# Substitutions in a minibinder against a bacterial haloacid dehalogenase

Target, a bacterial haloacid dehalogenase: MDQLRALIFDLDGVIIDTEALHAEAKRLTFERYGIAVPERLYTEFRGRSDLDMVEHVVRELAGGALSPAEVVGTKHDVFRTLHEKIAPVEGALEFIRLARRRFERLALATSATRENQAFAFEKFDLRPFFDVVVTSEDIRRTKPHPDPYLKAAEKLGLSPGACLVIEDSTNGILSARAAGCAVAAITTSFSRDELRDARADMMVDSFPELASLLAIDAGGPA

Starting binder: EYELLMELKEAIRRGASEEELKEMLAEIFKVYYRRVGISLDDLAELLGYDFSEEELERIYKVMKNHYAEIPGGFDEDKVDFYFNQIKEYKKRR

Predicted complex (target, then binder):
């Protein structure tokens, strides 16, 4: 990669911290079913599917007496009541402001619908920072297929090789690599060990760390 | 929302028409498609977990014939990709 001209951001787990809201929804759901769930299980299942955790909980802590699919359905209902509480990932908003000054173009590529993406952007006043937004309506094949990032690069008018994708998941990293983009993985949803085999070009634990690697932090030489 | 999935399973079992199943699927997909932080992928996982291969084949046929009326931005290829994802989830269980 000779020169990066654009950043392409994923939404969930990169810009907005939906994981904390998912955990809260699960806590409230288990409380409604009268299940006492040790805090360690929320850590153990962080970033994993709702069904994985609920299946374990029902089997080990509720004697297998409940349908895991019903409990997940209840969790989805509970999550809907919490969506107004979404918050940005720590450091994400400041990073976006720094990136706007240093890169020619910024894009969002998300599996969320246009309606959901617009809600998040309005809540956090993000629209002015992004030149391109790709949502589920714009793509045929979801991650790990390259379609979302190919569409974003196309709309930016750039080759994929001029774009750095910021992703939090194995499927997202694989999608970006298949598109021919450079990839920075951020460990907001999964650990370094969990992401290692997806072979991102950079791996960081925070947005300040990423800003430093890209030489765009406020206190560094730019 | 689980109740809608159970109603769908019952309708399949009783041999409901393709039109009735299409309307039920449209309602289910609308609920999942319009959610912040909850997506059609979450629905795919539930379908893979809770529906038999025979039930999924019935749903697949309805979606292939009626995808324009089912929320999710589907076209013919996207229906195929979505069902491949459901099958992958089912294998994991």
């Amino acid at each position: 990669m000779d020169q990066l001209r654009a950043l392409i951001f994923d939404l969930d787990g990169v810009i907005i911290d939906t994981e904390a809201l998912h955990a809260e929804a699960k806590r409230l759901t288990f409380e409604r079913y009268g299940i006492a769930v040790p805090e360690r299980l929320y850590t153990e299942f962080r970033g994993r599917s709702d069904l994985d955790m609920v299946e374990h909980v029902v089997r080990e802590l509720a004697g297998g007496a409940l349908s895991p699919a019903e409990v997940v359905g209840t969790k989805h209902d509970v999550f809907r009541t919490l969506h107004e509480k979404i918050a940005p990932v720590e450091g994400a908003l400041e990073f976006i402001r720094l990136a706007r000054r240093r890169f020619e173009r910024l894009a969002l590529a998300t599996s969320a619908t246009r309606e959901n993406q617009a809600f998040a952007f309005e809540k956090f006043d993000l629209r002015p920072f992004f030149d391109v937004v790709v949502t589920s309506e714009d793509i045929r094949r979801t991650k790990p297929h390259p379609d979302p990032y190919l569409k974003a690069a196309e709309k930016l008018g750039l080759s994929p090789g001029a774009c750095l994708v910021i992703e939090d998941s194995t499927n997202g990293i694989l999608s970006a690599r298949a598109a021919g983009c450079a990839v920075a993985a951020i460990t907001t949803s999964f650990s370094r060990d969990e992401l290692r085999d997806a072979r991102a070009d950079m791996m960081v634990d925070s947005f300040p760390e990423l800003a430093s690697l890209l030489a765009i932090d406020a206190g560094g030489p730019a | 929302e689980y109740e809608l999935l159970m109603e769908l399973k019952e309708a399949i079992r009783r041999g409901a028409s393709e039109e009735e199943l299409k309307e039920m699927l449209a309602e289910i997909f609308k609920v999942y498609y319009r959610r912040v932080g909850i997506s059609l992928d979450d629905l795919a996982e539930l379908l893979g977990y809770d529906f038999s291969e025979e039930e999924l084949e019935r749903i697949y046929k309805v979606m292939k014939n009626h995808y324009a009326e089912i929320p999710g931005g589907f076209d013919e290829d996207k229906v195929d990709f979505y069902f491949n994802q459901i099958k992958e989830y089912k294998k994991r269980r």

All structures and effects on binding described here came from computational prediction, not from laboratory measurement.

## F81W

With F81W on the binder, predicted affinity matched that of the starting design, which remained the running best. F81, in the binder's fifth helix, only grazed the target's R141, and the larger tryptophan ring did no more.

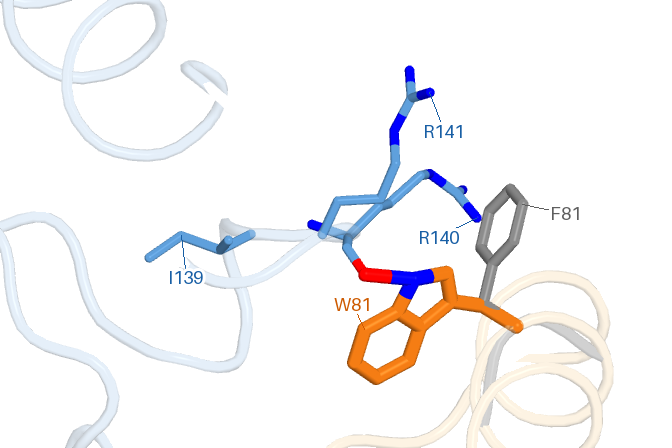
F81W near target I139, R140 and R141, with the old binder laid onto the new pose, the old side chain in gray, the new one in orange and target residues in blue. Here and below, any dashes link polar atoms that lie close in one sampled model; the text counts only contacts that most of the models share.

## Y33F

The Y33F mutant was predicted to bind tighter than the running best and was carried forward. Without its hydroxyl, this second-helix ring still lay against target T113, and a backbone hydrogen bond to that residue appeared. Elsewhere, binder K78 gained packing on target I139, and binder Q85 a hydrogen bond to target T142, while binder Y32 and G37 lost hydrogen bonds to target H76 and H22. The benefit may have come from this wider adjustment.

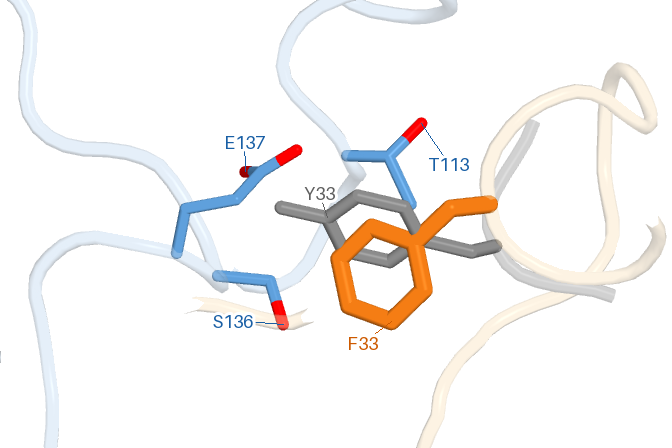
Y33F with target T113, S136 and E137.

## E1M

Following E1M, modelled affinity increased, and the mutant became the running best. The binder's first residue had held a negative charge close to the target's D77. Methionine rested against target H76 instead, probably helping by exchanging repulsion for packing.

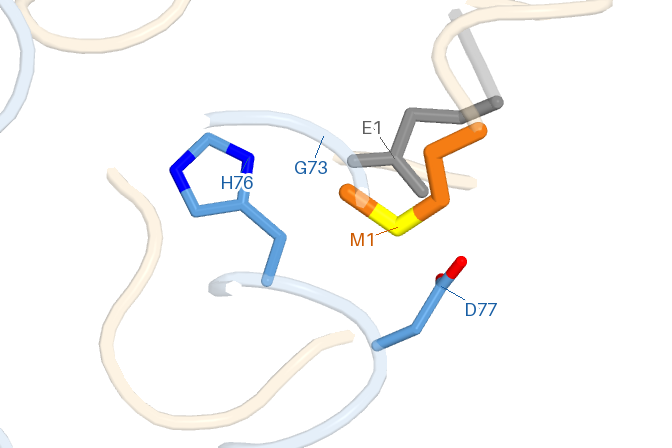
E1M with target G73, H76 and D77.

## R35P

R35P gave a predicted affinity level with the running best and was not kept. In the loop after the binder's second helix, R35 had made a backbone hydrogen bond to target N116, whereas proline only brushed target E115 and N116. A salt bridge appeared between binder D77 and target R140, with no net benefit.

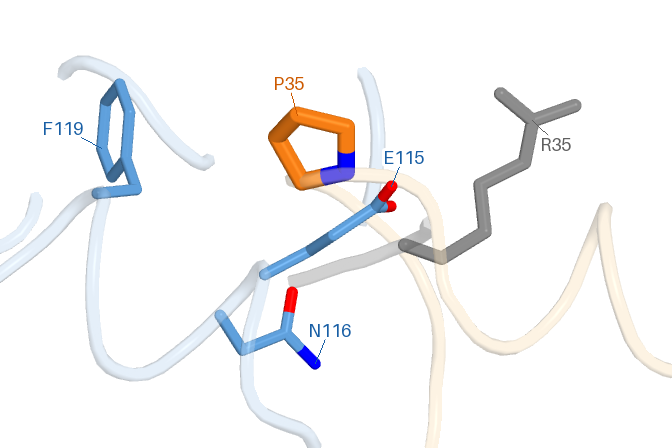
R35P near target E115, N116 and F119, with the old binder laid onto the new pose.

## G73R

Against the running best, the G73R mutant was predicted to bind more weakly. The binder's loop glycine had scarcely reached target E137, and arginine packed against it without forming a salt bridge. That added contact did not explain the loss; perhaps the loop needed glycine's backbone freedom.

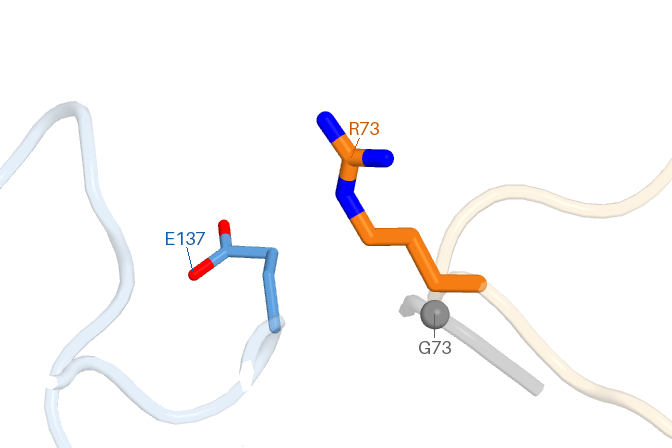
G73R with target E137.

## K78V

Computed affinity decreased after K78V. From the binder's fifth helix, lysine had donated hydrogen bonds to the backbone of target S136 and I139 while lying along I139 and R140. Valine, short and without a side-chain donor, made no lasting contact. The binder shifted, and new contacts with target H22, H76 and R80 apparently could not compensate.

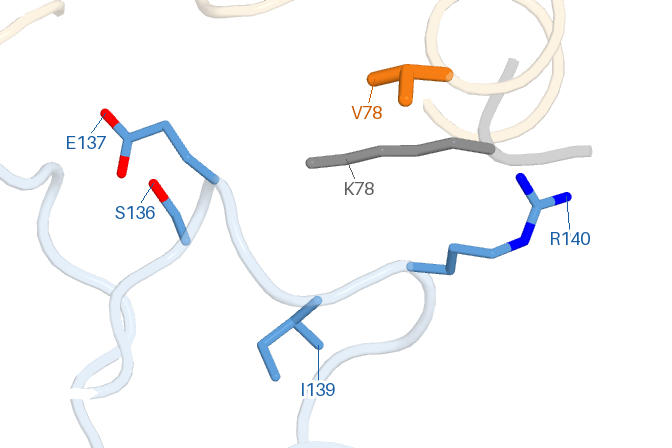
K78V with target S136, E137, I139 and R140.

## F81D

With F81D on the binder, predicted affinity fell below the running best. F81 by now packed against target R141. Aspartate did too, but formed no salt bridge, and binder Q85 lost its hydrogen bond to target T142. Since tryptophan had been tolerated, a broad ring may suit this spot better than a small acid.

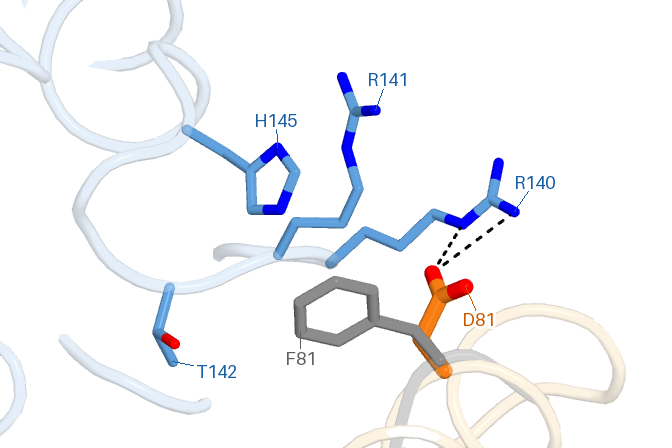
F81D with target R140, R141, T142 and H145.

## E45D/L46P/R93M

The E45D/L46P/R93M mutant was predicted to bind far more weakly than the running best. Binder E45 had hydrogen-bonded to target S49, binder L46 had covered target A69 and V72, and binder R93 had formed salt bridges with target D52 and E55. The mutant could not be placed reliably, so its contacts were unknown. Proline may have disrupted the third helix, and methionine cannot form salt bridges, but neither effect was isolated.

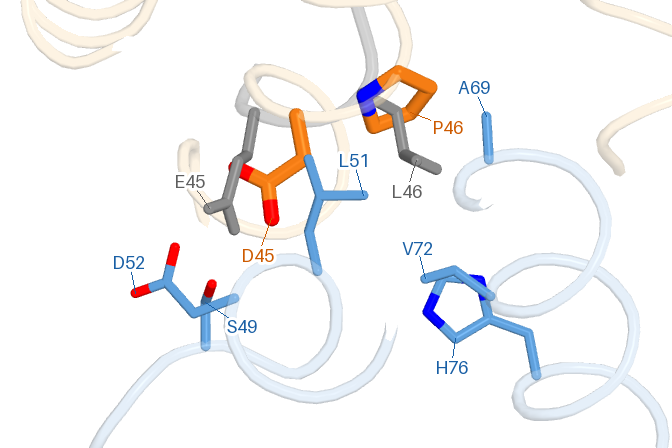
E45D and L46P, laid onto the earlier design's pose, near target S49, L51, D52, A69, V72 and H76.

## M6E/R35E/V62L

Modelled affinity was maintained following M6E/R35E/V62L, and the running best stood. Binder positions 6 and 62 had no stable contact with the target before or after. At position 35, a backbone hydrogen bond to target N116 gave way to a salt bridge with target R80. Even with this complementary charge pair, the set brought no gain.

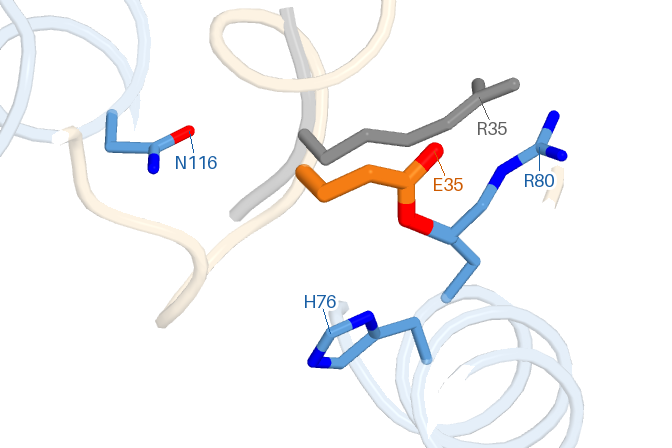
R35E with target H76, R80 and N116.

## R34V/R35P/N84E

R34V/R35P/N84E raised predicted affinity above the running best, and all three substitutions were carried forward. Binder R34 had only skimmed target E115, whereas V34 made a backbone hydrogen bond to target N116, as R35 had before. P35 settled against target R80, binder position 84 stayed out of contact, and binder D77 paired with target R140. R35P alone had changed little, so the gain probably required at least one of its companions.

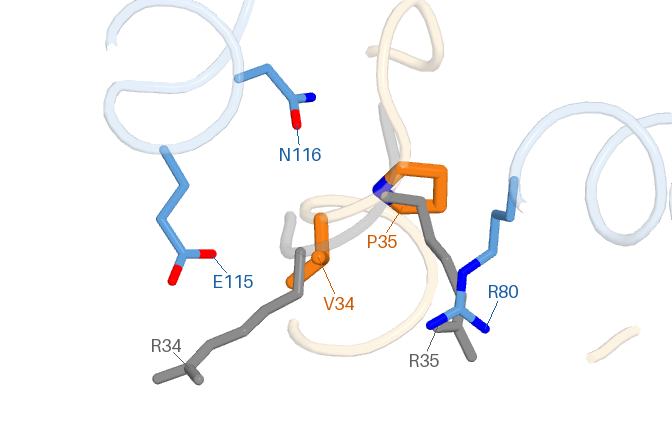
R34V and R35P with target R80, E115 and N116.

## I38G

The I38G mutant and the running best were predicted to bind about equally, so isoleucine stayed. It had packed from a binder loop onto target H76 and F79, while glycine merely grazed target N116. New contacts may have offset the loss: binder Y32 made a backbone hydrogen bond to target H76, and binder M1 met target G73 while leaving target D77 and R80.

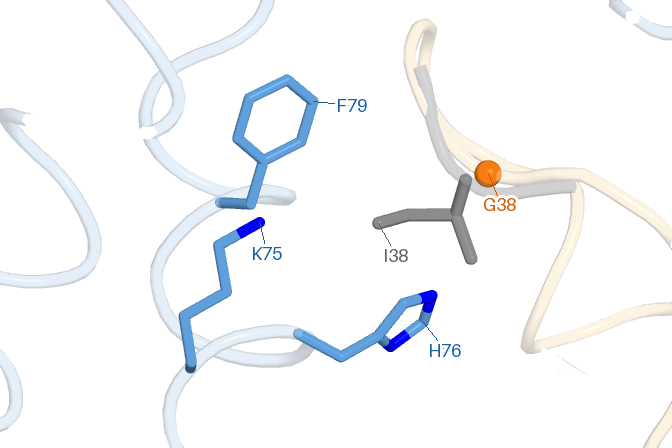
I38G with target K75, H76 and F79.

## K78Q

Following K78Q, computed affinity dropped sharply. Glutamine packed on target R140 and hydrogen-bonded to its backbone, but lysine's bonds to the backbone of target S136 and I139 were gone, as was binder F81's packing on R140. A shorter, neutral donor seemed a poor replacement for a charged amine among backbone carbonyls.

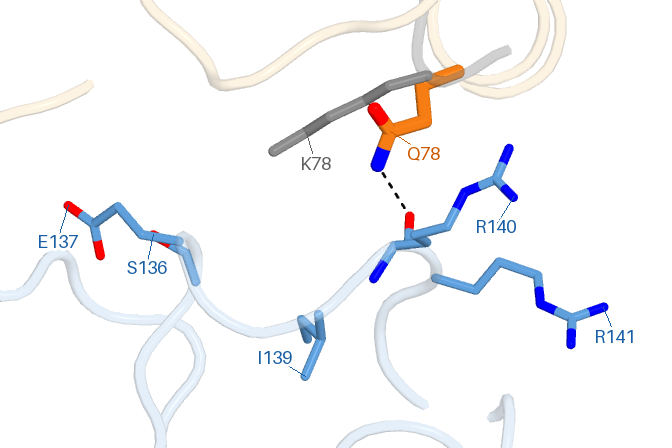
K78Q with target S136, E137, I139, R140 and R141.

## K78A

With K78A on the binder, predicted affinity was far below the running best. Alanine kept none of lysine's contacts, the pose moved, and binder M1 came away from target H76, D77 and R80. Together with valine and glutamine, this suggested that lysine's reach and charge anchored the binder.

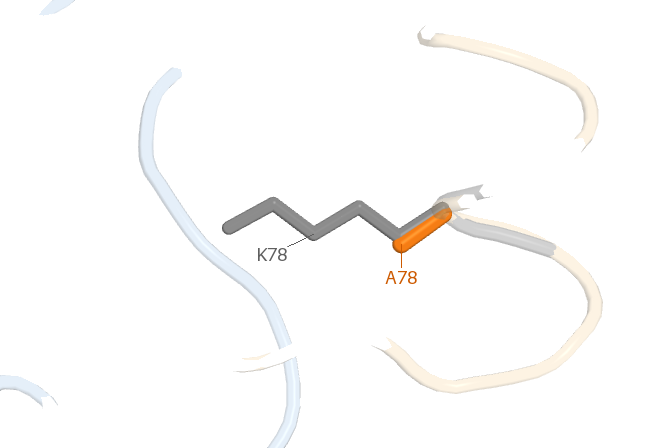
K78A, with the old binder laid onto the new pose and no target residue close enough to draw.

## G37V

The G37V mutant was expected to bind much more weakly than the running best. The binder's loop glycine had lightly touched target H22, F79 and N116. Valine leaned on target R80 instead, while binder Y32 lost its packing on target H76, and binder I38 on target F79. A branched side chain probably distorted a closely fitted loop.

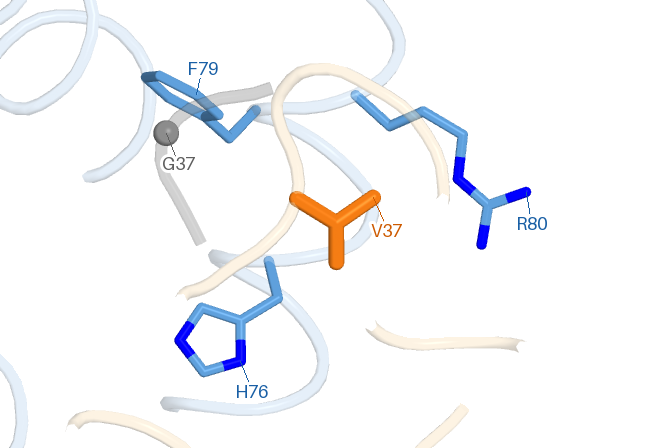
G37V near target H76, F79 and R80, with the old binder laid onto the new pose.

## F33S/G37H/E45V

Modelled affinity decreased greatly after F33S/G37H/E45V. Binder S33 still met target T113, and H37 reached target I16, T18, F79 and I86, where glycine had made only light contacts. Binder V45 kept the packing on target L51 but lost the hydrogen bond to target S49, and binder D42 came near the like-charged target D50. Bulk at position 37 was a plausible cause, given G37V, although the other substitutions could have contributed.

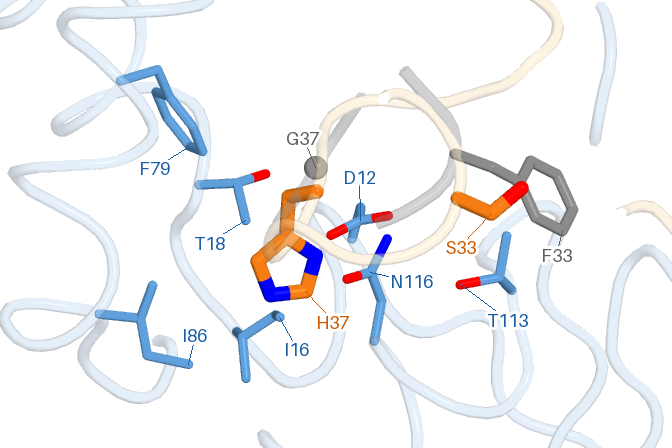
F33S and G37H with target residues including I16, T18, F79, I86 and T113.

## V31S/L46H/Y49M

V31S/L46H/Y49M left predicted affinity far lower than the running best. Binder position 31 remained at the edge of contact. In the third helix, H46 kept target V72 but lost A69, while M49 packed on target L51, A69 and V72 without tyrosine's contact with P68 or hydrogen bond to E55. A poorer fit to this largely nonpolar patch was a likely reason, though no substitution could be singled out.

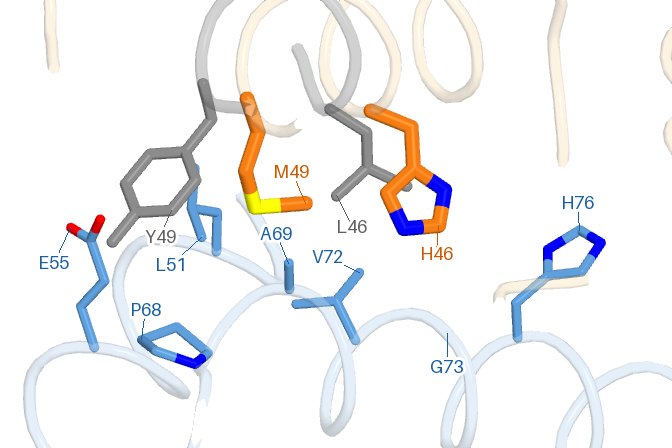
L46H and Y49M with target residues including L51, E55, P68, A69 and V72.

## D77A

The D77A mutant was predicted to bind about as well as the running best and was not adopted. Alanine gave up binder D77's salt bridge with target R140 but still packed against it. The bridge apparently added little, as is common when water competes for surface charges.

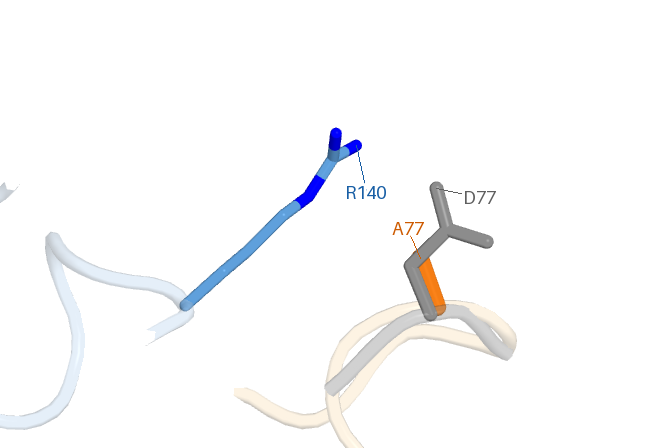
D77A with target R140.

## P35E

Computed affinity held steady following P35E, so proline stayed. Glutamate replaced proline's packing on target R80 with a salt bridge, while binder M1, Y32 and I38 lost packing on target R80, H76 and F79, respectively. These changes may have cancelled out, or position 35 may simply have been permissive.

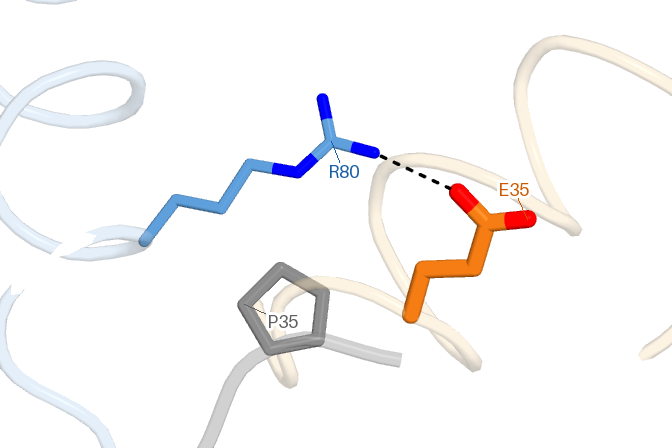
P35E near target R80, with the old binder laid onto the new pose.

## E1M/Y33F/R34V/R35P/N84E

The best design overall carried E1M/Y33F/R34V/R35P/N84E. It was predicted to bind far better than the starting design, with a confidently modelled interface.

Final binder: MYELLMELKEAIRRGASEEELKEMLAEIFKVYFVPVGISLDDLAELLGYDFSEEELERIYKVMKNHYAEIPGGFDEDKVDFYFEQIKEYKKRR

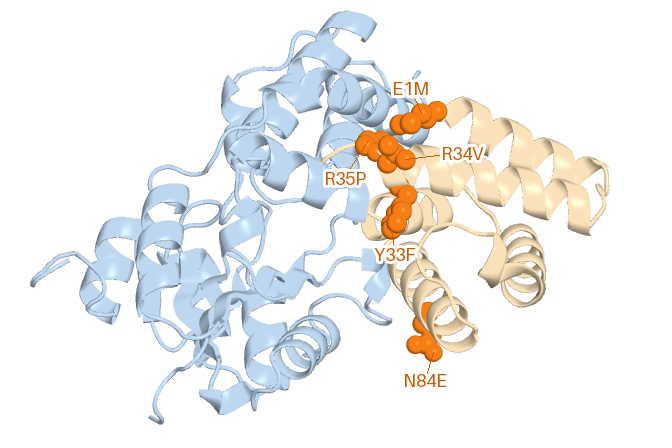
The whole final complex, with the target in pale blue, the binder in pale orange and side chains that differ from the start as orange spheres.

## What this target wants from a binder

The predictions most clearly favored lysine at binder position 78, reaching the backbone of target S136 and I139, and glycine at position 37, where the binder's loop passed target F79 and N116. They preferred methionine to an acid at position 1, beside target H76 and D77, and phenylalanine to tyrosine at position 33, against target T113. An aromatic ring suited position 81, by target R141, and binder V34, P35 and E84 were favored as a set.

Binder L46 and Y49 covered the patch around target L51, A69 and V72, with binder E45 and R93 adding polar contacts nearby. The predictions supported keeping a nonpolar side chain at 46 and tyrosine at 49, though only through combined substitutions.

The changes to avoid in the binder were shortening or neutralizing K78, adding bulk at G37, and placing arginine at 73 or aspartate at 81; proline within the third helix was also suspect. Binder positions 35, 38 and 77 tolerated the replacements tried, and gaining a salt bridge at 35 or losing one at 77 made little difference to predicted affinity.